# Antibody Fv variants against a plasmid maintenance system killer protein

The target is a bacterial plasmid maintenance system killer protein.

Target sequence: MHILYQTNWLKKACMNAAIARRLWGAPCAAKLAQRLDELEAAYVLADIRNLPGPKCHELAGSMSGMLSVHLSGGLRLVFEPADAIPPRKPDGGLDWTKVTAIRLLKVVDYH

Starting Fv, numbered sequentially along each chain: VH: QVQLVQSGAEVKKPGSSVKVSCKASGGDFSLAAIHWVRQAPGQGLEWIGRIFPRSGMTNYNQKFKGRATITADKSTSTAYMELSSLRSEDTAVYYCARGDSEVKSNLHYWGQGTLVTVSS VL: QIQLTQSPSSLSASVGDRVTITCSASSSNYPVYWYQQKPGKAPKAWIYYTSNLVSGVPSRFSGSGSGTDYTLTISSLQPEDFATYYCQQQNFRYATFGGGTKVEIK

A model of the two together, with the target as the first chain:
Amino acid sequence: MHILYQTNWLKKACMNAAIARRLWGAPCAAKLAQRLDELEAAYVLADIRNLPGPKCHELAGSMSGMLSVHLSGGLRLVFEPADAIPPRKPDGGLDWTKVTAIRLLKVVDYH
Amino acid sequence: QVQLVQSGAEVKKPGSSVKVSCKASGGDFSLAAIHWVRQAPGQGLEWIGRIFPRSGMTNYNQKFKGRATITADKSTSTAYMELSSLRSEDTAVYYCARGDSEVKSNLHYWGQGTLVTVSS
Amino acid sequence: QIQLTQSPSSLSASVGDRVTITCSASSSNYPVYWYQQKPGKAPKAWIYYTSNLVSGVPSRFSGSGSGTDYTLTISSLQPEDFATYYCQQQNFRYATFGGGTKVEIK
Repeated sequence: MHILYQTNWLKKACMNAAIARRLWGAPCAAKLAQRLDELEAAYVLADIRNLPGPKCHELAGSMSGMLSVHLSGGLRLVFEPADAIPPRKPDGGLDWTKVTAIRLLKVVDYH
Repeated sequence: QVQLVQSGAEVKKPGSSVKVSCKASGGDFSLAAIHWVRQAPGQGLEWIGRIFPRSGMTNYNQKFKGRATITADKSTSTAYMELSSLRSEDTAVYYCARGDSEVKSNLHYWGQGTLVTVSS
Repeated sequence: QIQLTQSPSSLSASVGDRVTITCSASSSNYPVYWYQQKPGKAPKAWIYYTSNLVSGVPSRFSGSGSGTDYTLTISSLQPEDFATYYCQQQNFRYATFGGGTKVEIK
């Protein structure tokens, strides 16, 4: 998929393992690199569902319309569809088979 | 603006190994996979494999598993493809290719190719 | 793993002819990429995501298809279109090229 970054700071952290290690620790930085390459290698968001490690799912509440993938511990990478109009199924839910671009937003701790 | 420059042509004996380099300049080396593709004389394109420099993750064409090794050195922005146990049918031009974060095509930039000749 | 069958393997046509090249994939609903290669040169990216022209590709080229069947069409063949065209597809773990179609101009 095509990957966009909400901020230049986040882009630098994704490009530089030393920055990611300082921000989130070595295990999370290694997983982040793996998740980014997996997201890039996928054609559509639906391809990520076929991978057990990412545990990709849609978020609720204040983060409705966003998704996350697992990094390390309680840490997750949060992102959103980057299409101008997110593709929808007839029932109104997000059509993962038609999301070809995403925007990375942040790394969060659920703990 | 991305440029890929490959190492020079090589002549090898059967049973030996070859290691071809691909130095990238411009763009973000770690943000796109580097693919290796070969073309035997008068033949079509054959995908060998790819590396994701950021994670070191690799994928290989099953035909080359056990013989091909793809690596990358982020400090020099250089990818490598090593092919072992060479045979005459491995005579080909070997290309590296990649995309870029600013380009939607997956194999947009190509190296100039490296001729590897395997002969007795 | 993915298999791509291109046809024809070669064709000859006159300047101004409409030319159609087909690519059949073993895996459905993945996009096809097209590459143009001239003798002695590296391939050039030509069409991405089945139907989108790479910047600088002439508008006489078009791509279409869905499911397993994809086409590249040249609406009015020009002398500079002499080349071999490859389709390509990839999934999460594998990529492959079609066998190529050599276009010769009479």

All structures and binding effects described here are predicted by computation, and none has been measured.

## 1. Heavy-chain D28->T + R54->W

With heavy-chain D28->T + R54->W, predicted affinity decreases sharply from that of the starting design. D28, in CDR-H1, originally forms a salt bridge with target K11 and rests against M15. R54, in CDR-H2, lies along the target's helical A33 and L36 and pairs its charge with D37 and E40. Neither replacement is charged, and the variant has no reliable binding pose. Lost charge pairing is a plausible cause, although the two effects cannot be separated.

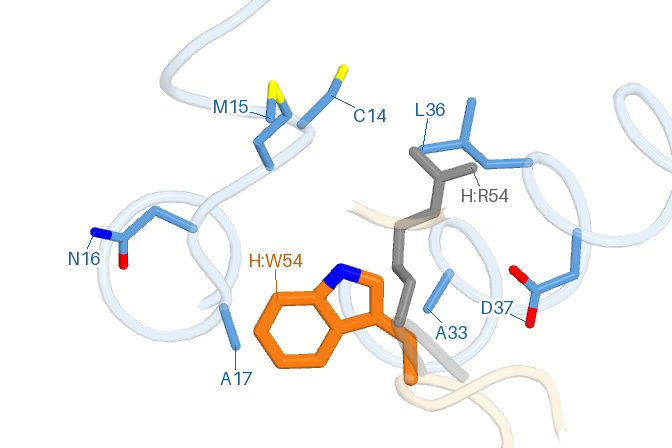
Heavy-chain R54->W, with the old side chain in gray, the new one in orange, and target residues including A33, L36 and D37 in blue. Only one of the repeated predictions is pictured each time, with dashes for its possible hydrogen bonds; a bond that most other predictions lack is treated as absent in the text.

## 2. Heavy-chain L31->T + F52->V

Heavy-chain L31->T + F52->V comes out far behind the starting design in the prediction. L31, in CDR-H1, contacts target K11 and M15, while the F52 ring in CDR-H2 covers target D37 and A41. The shorter, branched replacements may fail to reach these surfaces, but the modelled complex is too uncertain to show this.

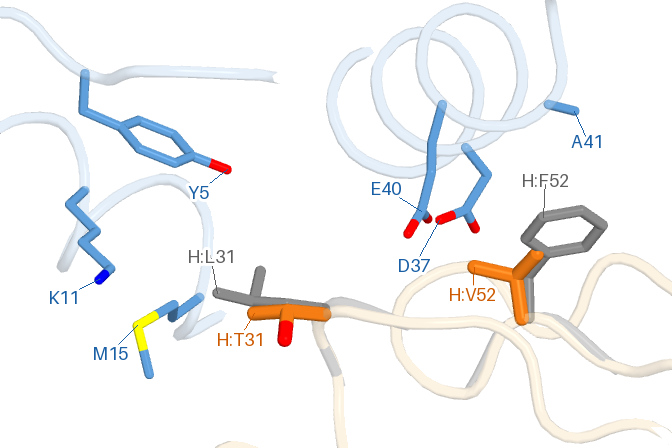
Heavy-chain L31->T + F52->V, overlaid on the earlier pose near target K11, M15, D37 and A41.

## 3. Heavy-chain A32->N + R54->N

The heavy-chain A32->N + R54->N variant is predicted to bind much more weakly than the starting design. A32, in CDR-H1, only grazes target E40, whereas R54 forms salt bridges with D37 and E40. Asparagine is polar but lacks arginine's reach and charge, which may explain why no dependable pose emerges.

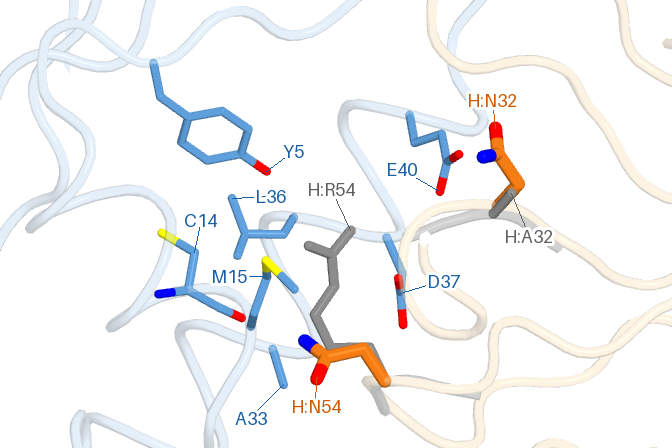
Heavy-chain A32->N + R54->N, overlaid on the earlier pose near target A33, L36, D37 and E40.

## 4. Heavy-chain L31->D + R50->V

After heavy-chain L31->D + R50->V, predicted binding is essentially unchanged, and the starting design is retained. Leucine's packing against target K11 and M15 dwindles to a marginal M15 contact with aspartate. In CDR-H2, R50 only brushes target A41, and valine makes no lasting contact.

The pose also shifts. Heavy-chain D28 leaves target K11 and M15, while heavy-chain R54, S55 and M57 gain packing against target D37, Q34 and E38, respectively. Either the CDR-H1 contacts contribute little, or the CDR-H2 gains offset their loss.

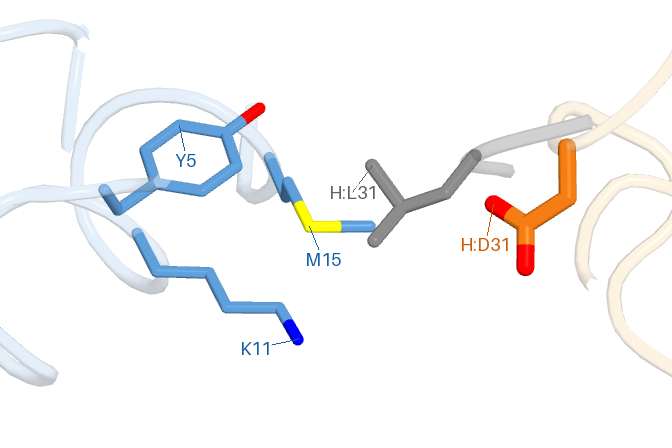
Heavy-chain L31->D beside target Y5, K11 and M15.

## 5. Heavy-chain R54->Y

Heavy-chain R54->Y alone is computed to be strongly unfavorable relative to the starting design. The variant cannot be placed reliably on the target. Tyrosine could in principle cover target A33 and L36, but it cannot form salt bridges with D37 and E40, suggesting that aromatic bulk is no substitute for a long, positively charged side chain.

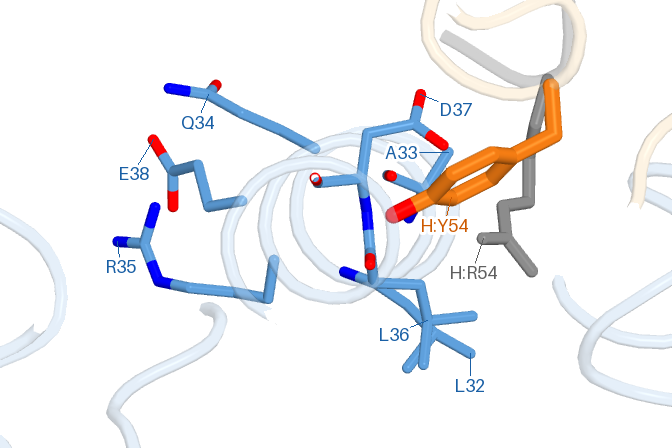
Heavy-chain R54->Y, overlaid on the earlier pose near target A33, L36 and D37.

## 6. Light-chain V32->I + F92->I

With light-chain V32->I + F92->I, predicted affinity increases greatly, and this variant becomes the best design so far. Position 32, in CDR-L1, has no persistent target contact with either side chain. In CDR-L3, I92 keeps phenylalanine's contacts with target A41, A42 and L51 and adds D47. Heavy-chain S55 and M57 gain packing against target Q34 and E38, while heavy-chain D28 loses K11 and M15.

A compact aliphatic side chain may fit this largely nonpolar patch better than a flat ring, although an indirect contribution from I32 cannot be excluded.

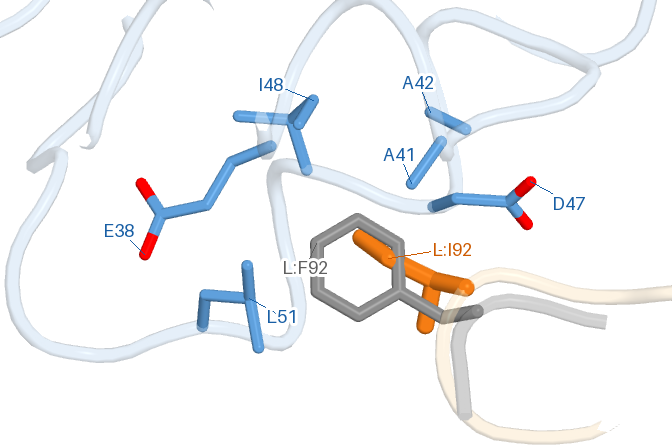
Light-chain F92->I among target A41, A42, D47 and L51.

## 7. Heavy-chain L31->H + F52->N

Predicted binding is greatly reduced by heavy-chain L31->H + F52->N, compared with the best design so far. H31 gives up leucine's contact with target M15 and only skims E40. N52 still touches target D37 and hydrogen bonds to it, but loses A41.

The network around target D37 rearranges: its salt bridge passes from heavy-chain R54 to R50, and its backbone hydrogen bond with heavy-chain S55 disappears. The new polar contacts apparently do not make up for the lost packing and original bonds.

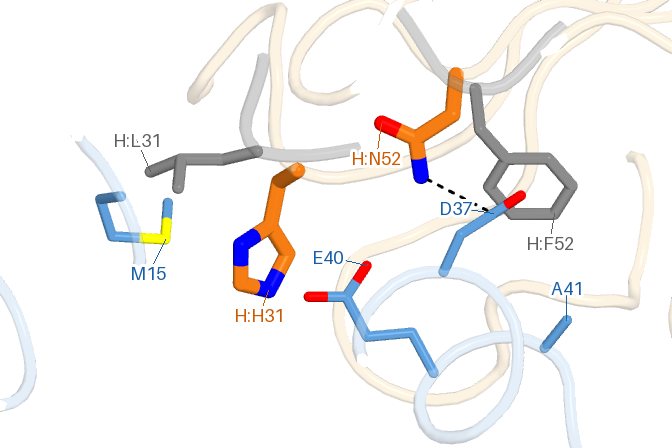
Heavy-chain L31->H + F52->N with target M15, D37, E40 and A41.

## 8. Heavy-chain R54->Y + light-chain Y30->M

In the prediction, heavy-chain R54->Y + light-chain Y30->M comes out far behind the best design so far. Y30, in CDR-L1, sits against target Y43 and D47 and hydrogen bonds to D47, a bond that methionine's side chain cannot donate. The variant's pose is unresolved. Because R54->Y is already damaging in step 5, the cost of the light-chain mutation remains unknown.

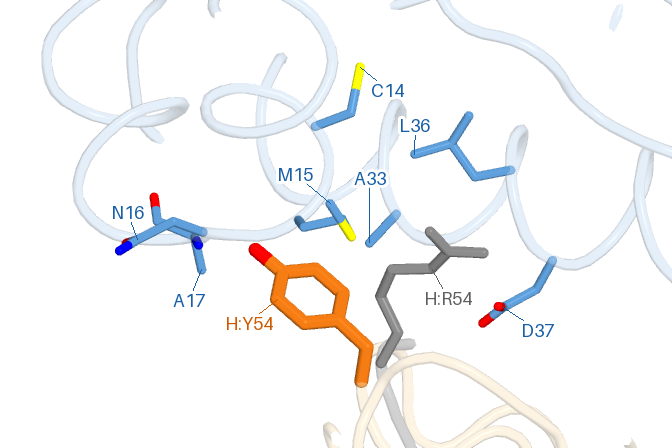
Heavy-chain R54->Y, overlaid on the earlier pose near target M15, A33, L36 and D37.

## 9. Heavy-chain F52->I

The single mutant heavy-chain F52->I is predicted to bind far more weakly than the best design so far. No trustworthy pose remains, even though isoleucine is also hydrophobic. The helical surface at target D37 and A41 therefore seems to need the breadth of the ring, consistent with the valine and asparagine variants in steps 2 and 7.

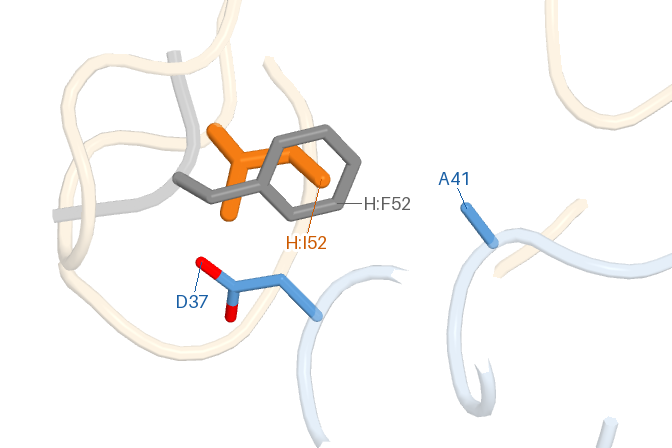
Heavy-chain F52->I beside target D37 and A41.

## 10. Heavy-chain R54->T

Heavy-chain R54->T is computed to be highly unfavorable against the best design so far. Threonine makes only glancing contact with target A33 and D37, without the packing against L36 or the salt bridges to D37 and E40. A short, neutral side chain appears unable to span this stretch of helix or complement its acidic residues.

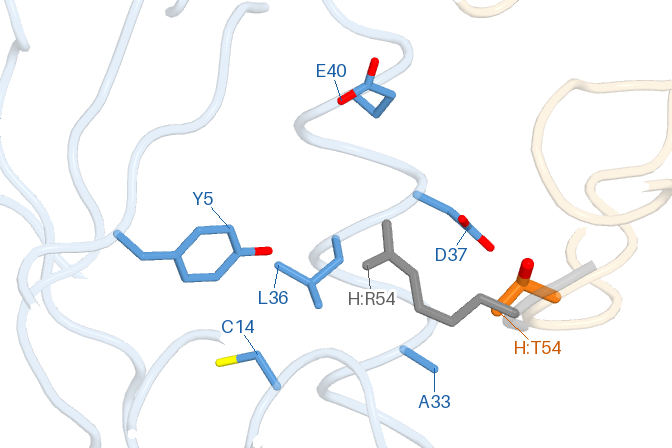
Heavy-chain R54->T with target A33, L36, D37 and E40.

## 11. Heavy-chain R54->T + light-chain Y30->L

For heavy-chain R54->T + light-chain Y30->L, predicted affinity decreases steeply from the best design so far. Leucine has no hydroxyl to offer target D47, and threonine has no charge for D37 and E40. The new contacts cannot be assigned with confidence, and R54->T alone could account for the result.

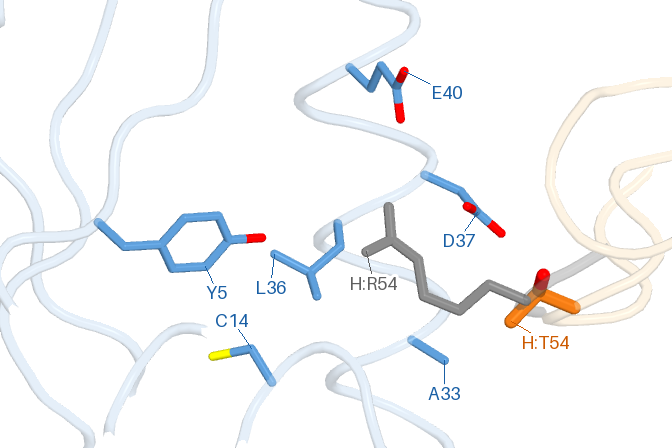
Heavy-chain R54->T near target Y5, C14, A33, L36, D37 and E40.

## 12. Light-chain V54->D + I92->F

With light-chain V54->D + I92->F, predicted binding is much reduced relative to the best design so far. Light-chain position 54, in CDR-L2, makes no stable target contact before or after. Restoring F92 keeps target A41, A42 and L51 but gives up D47. Packing is also lost between light-chain Y30 and target D47, and between heavy-chain M57 and target E38. This partly reverses step 6 and supports isoleucine at 92, though the added aspartate may act indirectly.

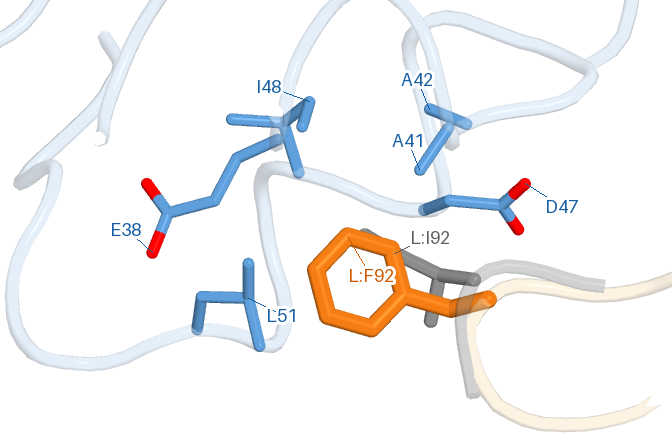
Light-chain I92->F among target E38, A41, A42, D47 and L51.

## 13. Heavy-chain R54->H + S55->Y

Heavy-chain R54->H + S55->Y is predicted to bind much more weakly than the best design so far. S55 fits against target A33 and Q34 and engages D37 through side-chain and backbone hydrogen bonds. Tyrosine may be too large for this close approach, while histidine is shorter than arginine and mostly neutral. The variant has no well-defined pose, and either mutation could be responsible.

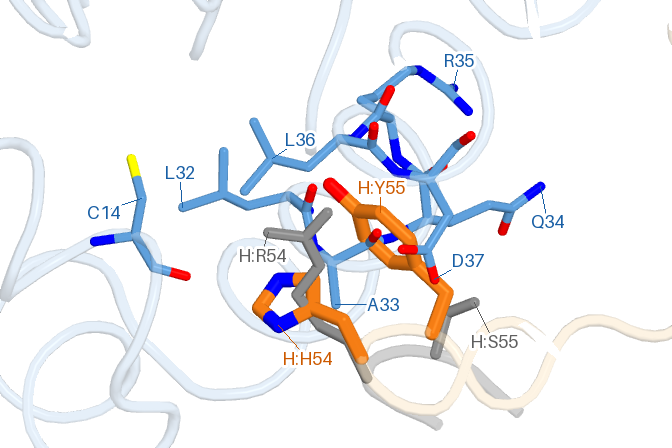
Heavy-chain R54->H + S55->Y, overlaid on the earlier pose near target A33, Q34, L36 and D37.

## 14. Light-chain N29->L

Light-chain N29->L is predicted to bind more tightly than the best design so far and is carried forward. In CDR-L1, N29 hardly reaches target Y43, whereas leucine settles against T97 in a target loop. Light-chain I92 exchanges target A41 for I48, and light-chain R93 gains contact with target L51. The benefit may come from nonpolar contact with T97, from the adjusted CDR-L3 packing, or from both.

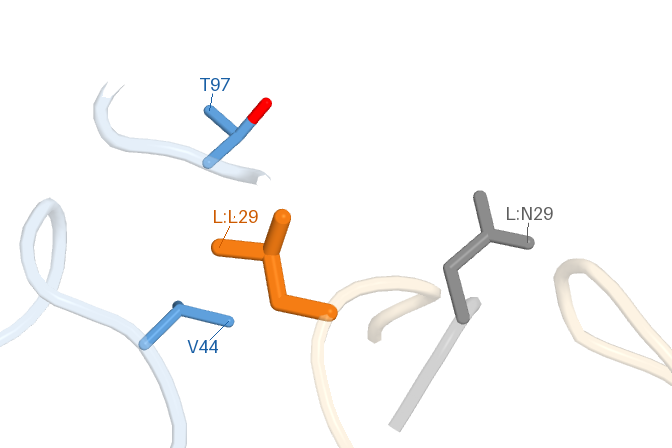
Light-chain N29->L beside target V44 and T97.

## 15. Light-chain I92->F + R93->Y

Light-chain I92->F + R93->Y comes out behind the best design so far in the prediction and is not kept. F92 retains isoleucine's packing partners and adds target A41, but loses a backbone hydrogen bond with D47. R93 lies against target N50 and L51 and hydrogen bonds to the N50 backbone, whereas tyrosine merely brushes L51.

Heavy-chain K104 gains a hydrogen bond to the backbone of target M1, but heavy-chain R54 loses its salt bridge with target E40, and heavy-chain M57 leaves D37 and E38. These losses across both chains probably outweigh the gains.

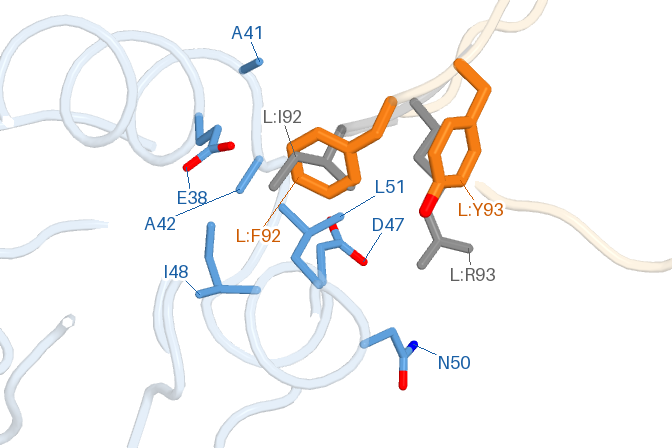
Light-chain I92->F + R93->Y with target A41, D47, I48, N50 and L51.

## Final design and target preferences

The best design overall is that of step 14, carrying light-chain N29->L + V32->I + F92->I. It comes out far ahead of the starting design in the prediction, with a confidently modelled interface.

Final sequence: VH: QVQLVQSGAEVKKPGSSVKVSCKASGGDFSLAAIHWVRQAPGQGLEWIGRIFPRSGMTNYNQKFKGRATITADKSTSTAYMELSSLRSEDTAVYYCARGDSEVKSNLHYWGQGTLVTVSS VL: QIQLTQSPSSLSASVGDRVTITCSASSSLYPIYWYQQKPGKAPKAWIYYTSNLVSGVPSRFSGSGSGTDYTLTISSLQPEDFATYYCQQQNIRYATFGGGTKVEIK

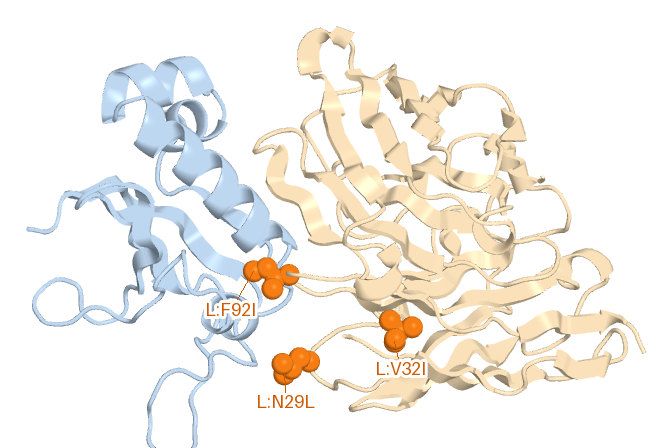
The final complex, with the target in pale blue, the binder in pale orange, and side chains that differ from the start as orange spheres.

Against the target helix spanning A33 to A41, the predictions favor a long, positively charged arginine at heavy-chain 54 and an aromatic phenylalanine at heavy-chain 52, each supported by single mutations. The small, hydrogen-bonding heavy-chain S55 also suits target D37, although it is never varied alone. Heavy-chain M57 covers target D37 and E38, and K104 in CDR-H3 pairs with target E40; neither is tested by mutation.

On the light chain, the predictions favor aliphatic side chains: leucine at 29 against target T97, and probably isoleucine at 92 against target A42, I48 and L51, although position 92 always changes alongside another. Light-chain Y30 and R93 supply hydrogen bonds to target D47 and N50, while light-chain P31 and Y49 rest against target Y43.

The heavy-chain contacts with target K11 and M15 appear dispensable. The changes to avoid, according to the predictions, are neutral replacements for heavy-chain R54, smaller side chains in place of heavy-chain F52 and, less certainly, phenylalanine at light-chain 92.